# Side-chain preferences of a minibinder against a DUF493 protein

An arginine on a strand near the target's C-terminus lies where a loop and a helix of the binder meet, offering charge, backbone hydrogen bonds and a packing surface. The target is a DUF493 domain-containing protein from Moraxellaceae, and its partner is a 63-residue minibinder.

Target sequence: MLKGKKTDVQNPELWEFPMDYPMSIIGHEGEHETLLNEVKLILGSQFPEFDLASMEVKPSKTGRFHSVRVNLYLTTVEQVNILYASLDEAKTVRMVV

Starting binder: SRELRRLLRALKNGGDEETVARQIRETFRRLFGRRVTFFGYRELSREDFAEIIEHAIDFMEEN

A model of the two together, with the target as the first chain:
């Protein structure tokens, strides 16, 4: 039953939809405005009710890297798959957690 | 998490970056159920990689 899928996203024990999901999206050194703008486009497109003004930018210890921290309301595995695929394709994103 | 802080120290002290990155990803998944993705970590200095990981740990400990 659980053997048909190999990714964490499709393991039902990891997800209890609907759920609130805090996420941190970390960019490349010094590319702070481009990171924020790209995250706004992705989330605004995929989560129409998400309040973009709620996003928080947090600098790393030295300030060389910024993260965009968000709280998302997730309802399906497909929504998660599309989100992570978009972040994986984003050139401004170095790490997602 | 003491486990993640230990891995962070191993990275700072010259541990194999690929091995430590894999262990960090597995530990985040196990402890928090979180998918962690890294893009181009081999292009970072060891110090910068450690800083990014510490930043991610701080996020998880706050949430």
């Amino acid at each position: 039953m659980l053997k048909g899928k190999k990714t964490d996203v499709q393991n039902p024990e990891l997800w209890e939809f609907p759920m609130d999901y805090p996420m941190s999206i970390i960019g490349h050194e010094g590319e702070h405005e481009t990171l924020l703008n790209e995250v706004k486009l992705i989330l605004g497109s995929q989560f129409p009710e998400f309040d973009l003004a709620s996003m928080e930018v947090k600098p790393s210890k030295t300030g060389r890297f910024h993260s965009v921290r968000v709280n998302l309301y997730l309802t399906t595995v497909e929504q998660v798959n599309i989100l992570y695929a978009s972040l994986d394709e984003a050139k401004t994103v170095r790490m997602v957690v | 998490s003491r486990e993640l802080r230990r891995l962070l120290r191993a990275l700072k002290n010259g541990g194999d970056e690929e091995t430590v990155a894999r262990q960090i990803r597995e530990t985040f998944r196990r402890l928090f159920g979180r998918r962690v993705t890294f893009f181009g970590y081999r292009e970072l200095s060891r110090e910068d990689f450690a800083e990014i990981i510490e930043h991610a740990i701080d996020f998880m400990e706050e949430n």

However reasonable they seem, all the structures and binding changes described here are computed, not measured. Each mutant carries one binder mutation and is compared with the parent, the best design up to that point.

## The binder's loop and the edges of the site

Y41W leaves computed binding about the same. Both tyrosine and tryptophan only graze target Arg94, so the larger ring appears to find no additional surface from this loop position.

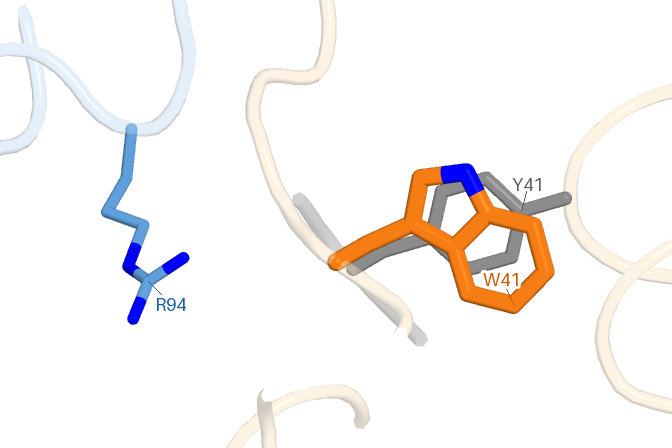
Y41W is shown with the old side chain in gray, the new one in orange and target Arg94 in blue. Each close-up shows one of several predicted models, with close polar atoms joined by dashes; the description keeps to bonds found in a majority of the models.

With E62N, in helix 3, computed binding holds steady. Glu62 forms a salt bridge with target Arg69, whereas asparagine makes no lasting contact. Binder Asp58 takes up the bridge, which may compensate.

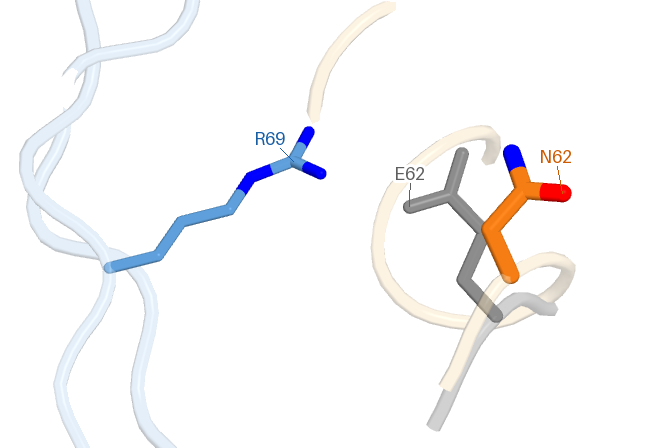
E62N is shown beside target Arg69.

Computed binding is also little changed by R29H, in helix 2. Arg29 packs and pairs its charge with target Asp8, while histidine hydrogen-bonds to target Asn11 and rests against Leu14, apparently an even exchange.

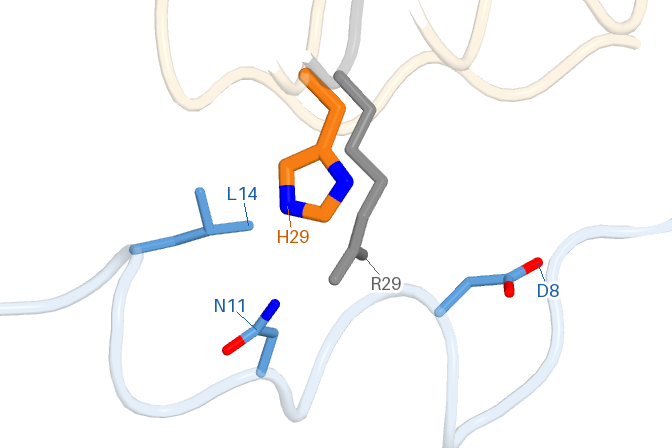
R29H appears with target Asp8, Asn11 and Leu14.

The loop mutation T37R sends computed binding up, and this mutant becomes the parent. Threonine's side-chain hydrogen bond to the backbone of target Val96 is lost, but the bond between the two backbones survives. Arginine also lies against target Tyr84 and forms a salt bridge with Asp88, suggesting that its length and charge help it engage the target's helix.

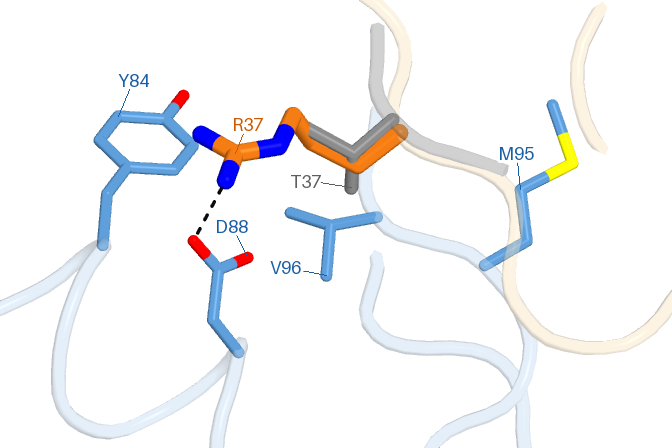
T37R is drawn with target Tyr84, Asp88, Met95 and Val96.

## The surface around target Phe65, Arg94 and Met95

Computed binding goes down sharply with I52K, in helix 3. Ile52 sits against target Ile26, Phe65, Arg94 and Met95. The mutant cannot be placed reliably on the target, so its contacts are unknown, but burying a positive charge among nonpolar groups and beside an arginine is probably costly.

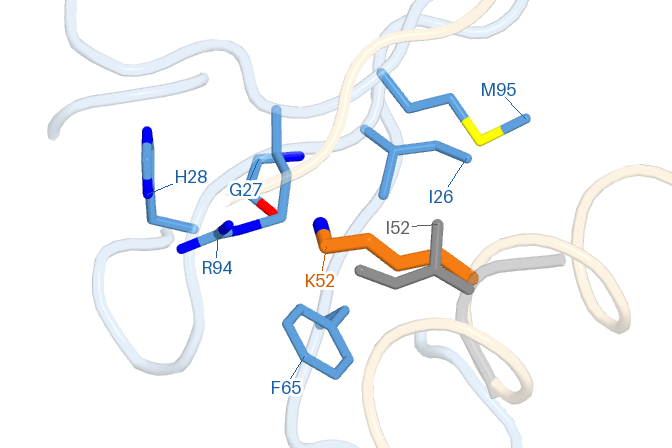
I52K is overlaid on the parent's pose, among target Ile26, Phe65, Arg94 and Met95.

With I52Y, computed binding goes up, and the mutation is carried forward. Tyrosine retains isoleucine's packing partners and adds target Glu29. It also hydrogen-bonds to the backbone of target Gly27 and Glu29 and to the side chains of Glu29 and Arg94. Although neighbouring binder residues give up some packing, the site seems to suit a neutral ring with a polar tip.

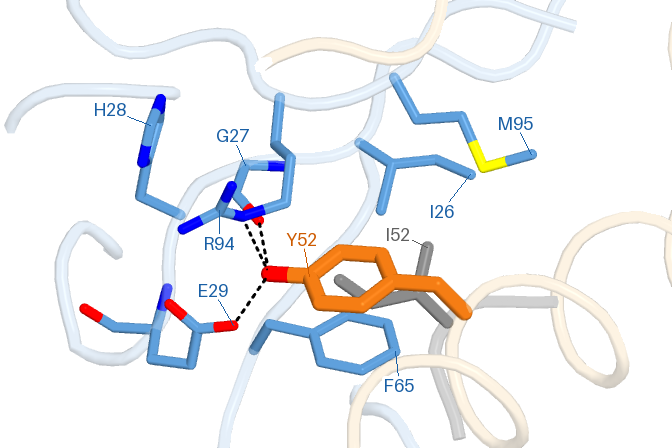
I52Y is shown among target Ile26, Gly27, Glu29, Phe65, Arg94 and Met95.

L44D, in the loop, brings computed binding down. Leucine's packing against target Arg94 gives way to a salt bridge, while binder Phe28 and Arg34 lose contacts and Arg35 and Phe39 gain some. The new charge pair may not repay the lost packing and the cost of stripping water from aspartate.

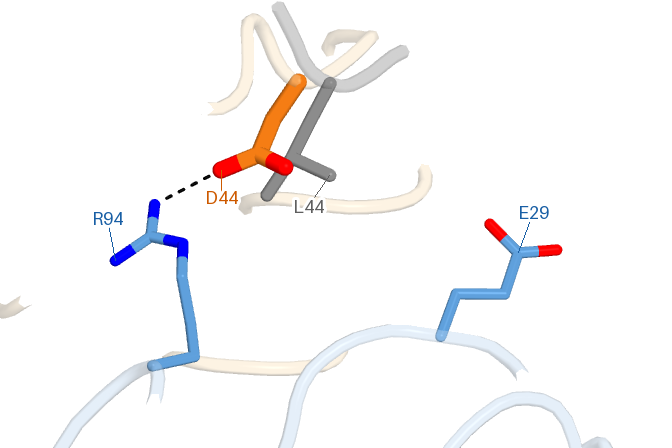
L44D appears beside target Glu29 and Arg94.

A56G, in helix 3, makes no appreciable difference to computed binding. Alanine touches target Met95, and glycine merely brushes Val97, so the methyl group seems to contribute little.

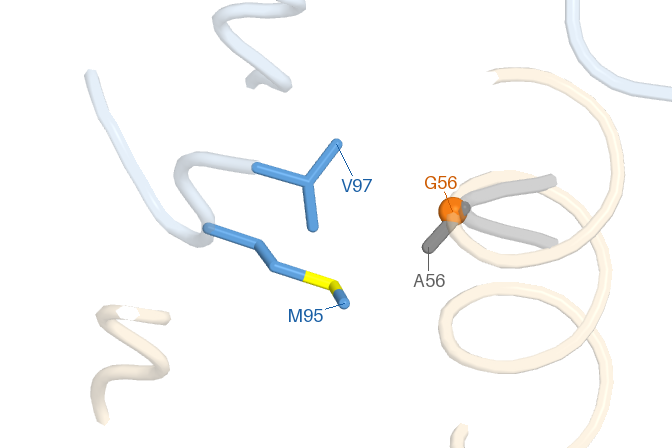
A56G is drawn with target Met95 and Val97.

## The target loop from Ser60 to Phe65

Under E51H, computed binding goes down. Histidine preserves the hydrogen bonds from helix 3 to target Ser60 and Thr62, along with packing against Phe65. It lacks glutamate's bonds to the backbone of target Lys61 and Thr62 and its salt bridge with Arg64. A carboxylate, able to accept several hydrogen bonds while pairing with a charge, probably fits this loop better.

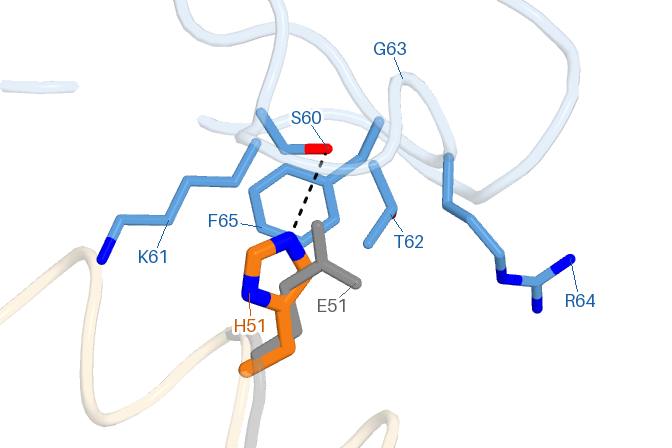
E51H is shown against the target loop from Ser60 to Phe65.

One helical turn earlier, D48L leaves computed binding level. Aspartate pairs with target Arg64 but lies near the like charge of Glu29, whereas leucine packs against both and against Phe65. Added packing and relief from repulsion may balance the lost salt bridge.

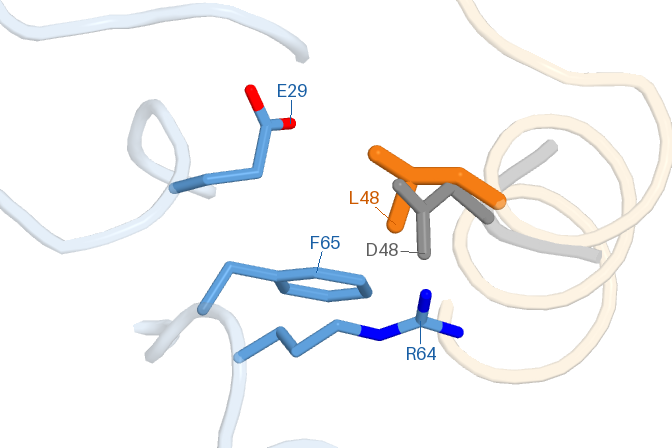
D48L appears with target Glu29, Arg64 and Phe65.

## The face of the target's strands

Computed binding falls with A56F. Phenylalanine keeps alanine's contact with target Met95 and reaches Val97, but binder Arg34 loses its hydrogen bond to the Val97 backbone, and binder Glu51 its bridge to target Arg64. Since glycine is tolerated here, the likely problem is bulk that displaces other parts of the interface.

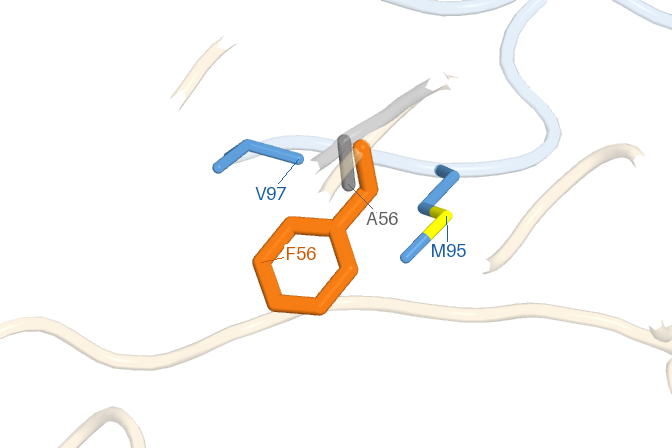
A56F is shown beside target Met95 and Val97.

L44V also takes computed binding down. Where leucine rests against target Arg94, the shorter valine scarcely reaches it or Glu29. Binder Glu43 gains a salt bridge with Arg94, but binder Glu51 again loses its own with target Arg64. Together with the aspartate mutant, this suggests that position 44 benefits from leucine's nonpolar reach.

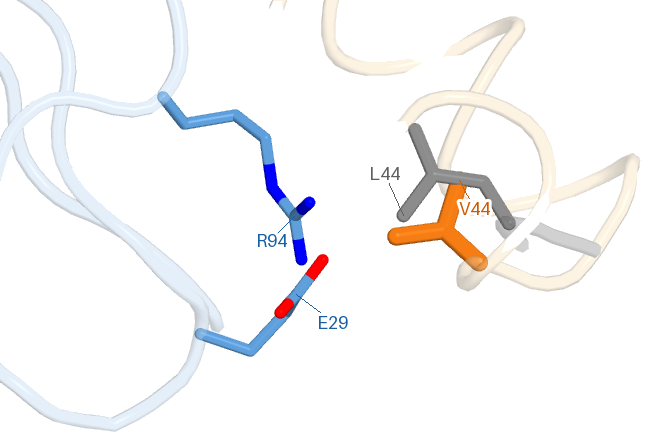
L44V is drawn with target Glu29 and Arg94.

For F59N, late in helix 3, computed binding drops steeply. The phenylalanine ring spans target Pro22, Met23, Ser24, Arg69 and Val97. Asparagine hydrogen-bonds to target Ser24, Lys58 and Ser67 but packs only against Ser24, and binder Phe28 and Arg34 lose contacts too. These polar bonds appear to be a poor substitute for broad aromatic coverage.

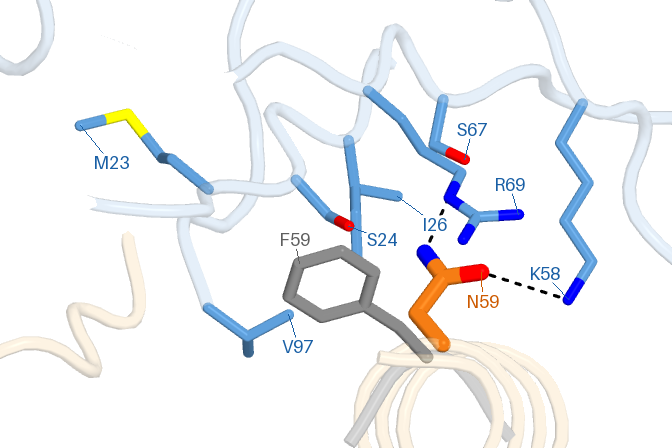
F59N is shown among target Met23, Ser24, Lys58, Ser67, Arg69 and Val97.

## The periphery and the target's N-terminal segment

A10E, in helix 1, has essentially no effect on computed binding. Neither alanine nor glutamate makes a persistent contact with the target, consistent with a position outside the interface.

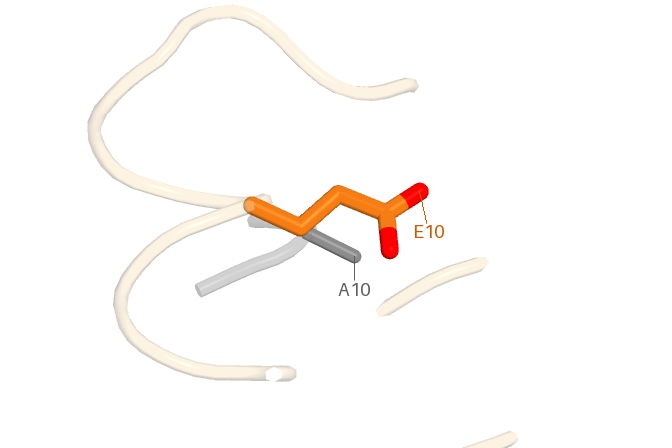
A10E is shown with no target residue near enough to draw.

Computed binding stays much the same with M60V, in helix 3. Methionine lies against target Val97 and valine hardly meets it, so this contact seems dispensable.

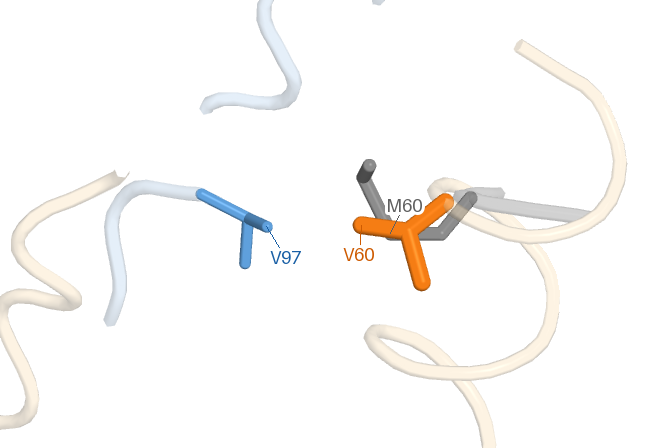
M60V appears beside target Val97.

With the charge reversal R35E, computed binding goes up, and the mutation joins the parent. Arg35 only skims target Tyr84 and Val96. Glutamate nestles against target Val9, Gln10 and Asn11 and hydrogen-bonds to the backbone of the latter two. Binder Arg37 meanwhile trades its bridge to target Asp88 for bonds to the backbone of Lys6 and Thr7. The gain plausibly comes from engaging this N-terminal segment, whose backbone amides can donate hydrogen bonds to a carboxylate.

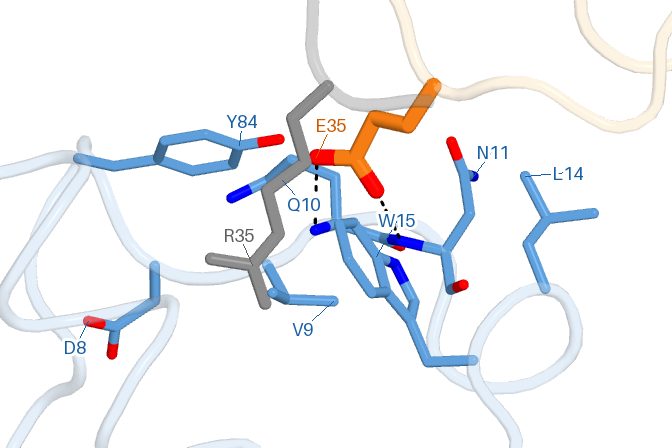
R35E is drawn with target Val9, Gln10, Asn11, Trp15 and Tyr84.

E17L, in helix 2, raises computed binding and is retained. Neither side chain has a stable contact with the target. Elsewhere, binder Phe39 gains packing against target Met95, and binder Tyr52 loses its hydrogen bond to target Arg94. The contacts do not explain the improvement.

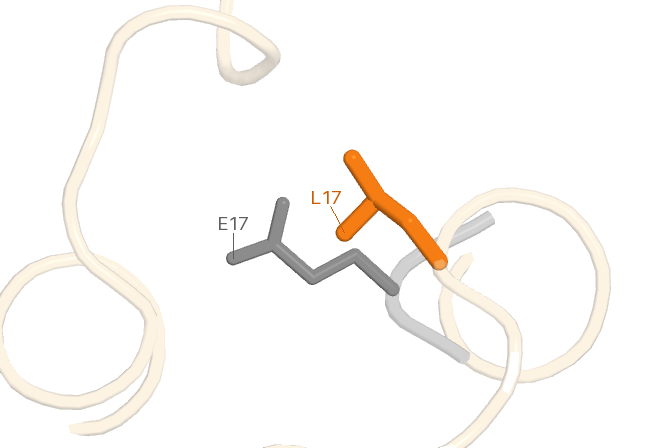
E17L is shown without target residues, none being close enough to draw.

## The interface as a whole

The best design of the series combines E17L, R35E, T37R and I52Y. Its computed binding is far above that of the starting binder, and its interface is predicted with confidence.

Final binder: SRELRRLLRALKNGGDLETVARQIRETFRRLFGREVRFFGYRELSREDFAEYIEHAIDFMEEN

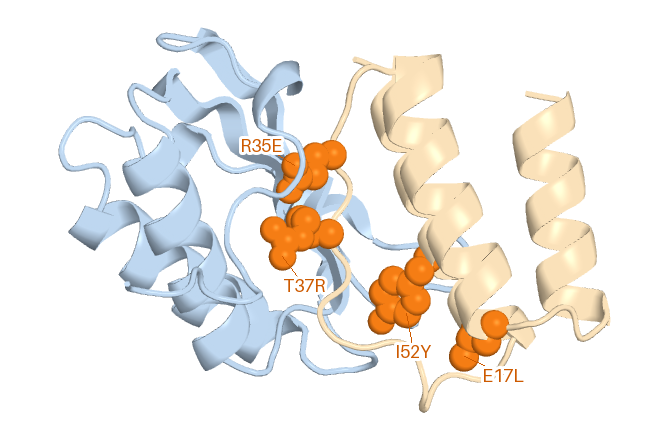
The final complex is shown with the target in pale blue, the binder in pale orange and the side chains that differ from the start as orange spheres.

On binder helix 3, the predictions favor Phe59 spread across the target's strands, Tyr52 combining packing with bonds to the backbone of target Gly27 and Glu29, and Glu51 holding the target loop around Thr62 and Arg64. In the binder's loop they favor leucine at 44 against target Arg94, together with glutamate at 35 and arginine at 37, which both reach the target's N-terminal backbone in the final model. Binder Arg37 and Phe39 also pair backbone to backbone with target Val96 and Arg94, although no mutant tests position 39.

The substitutions tried at binder positions 10, 29, 41, 48, 60 and 62 matter little to computed binding. The predictions argue against lysine at 52, a small polar residue at 59, histidine at 51, a shorter or acidic side chain at 44 and a bulky ring at 56. Overall, they favor polar contacts that are added while the central nonpolar packing stays in place.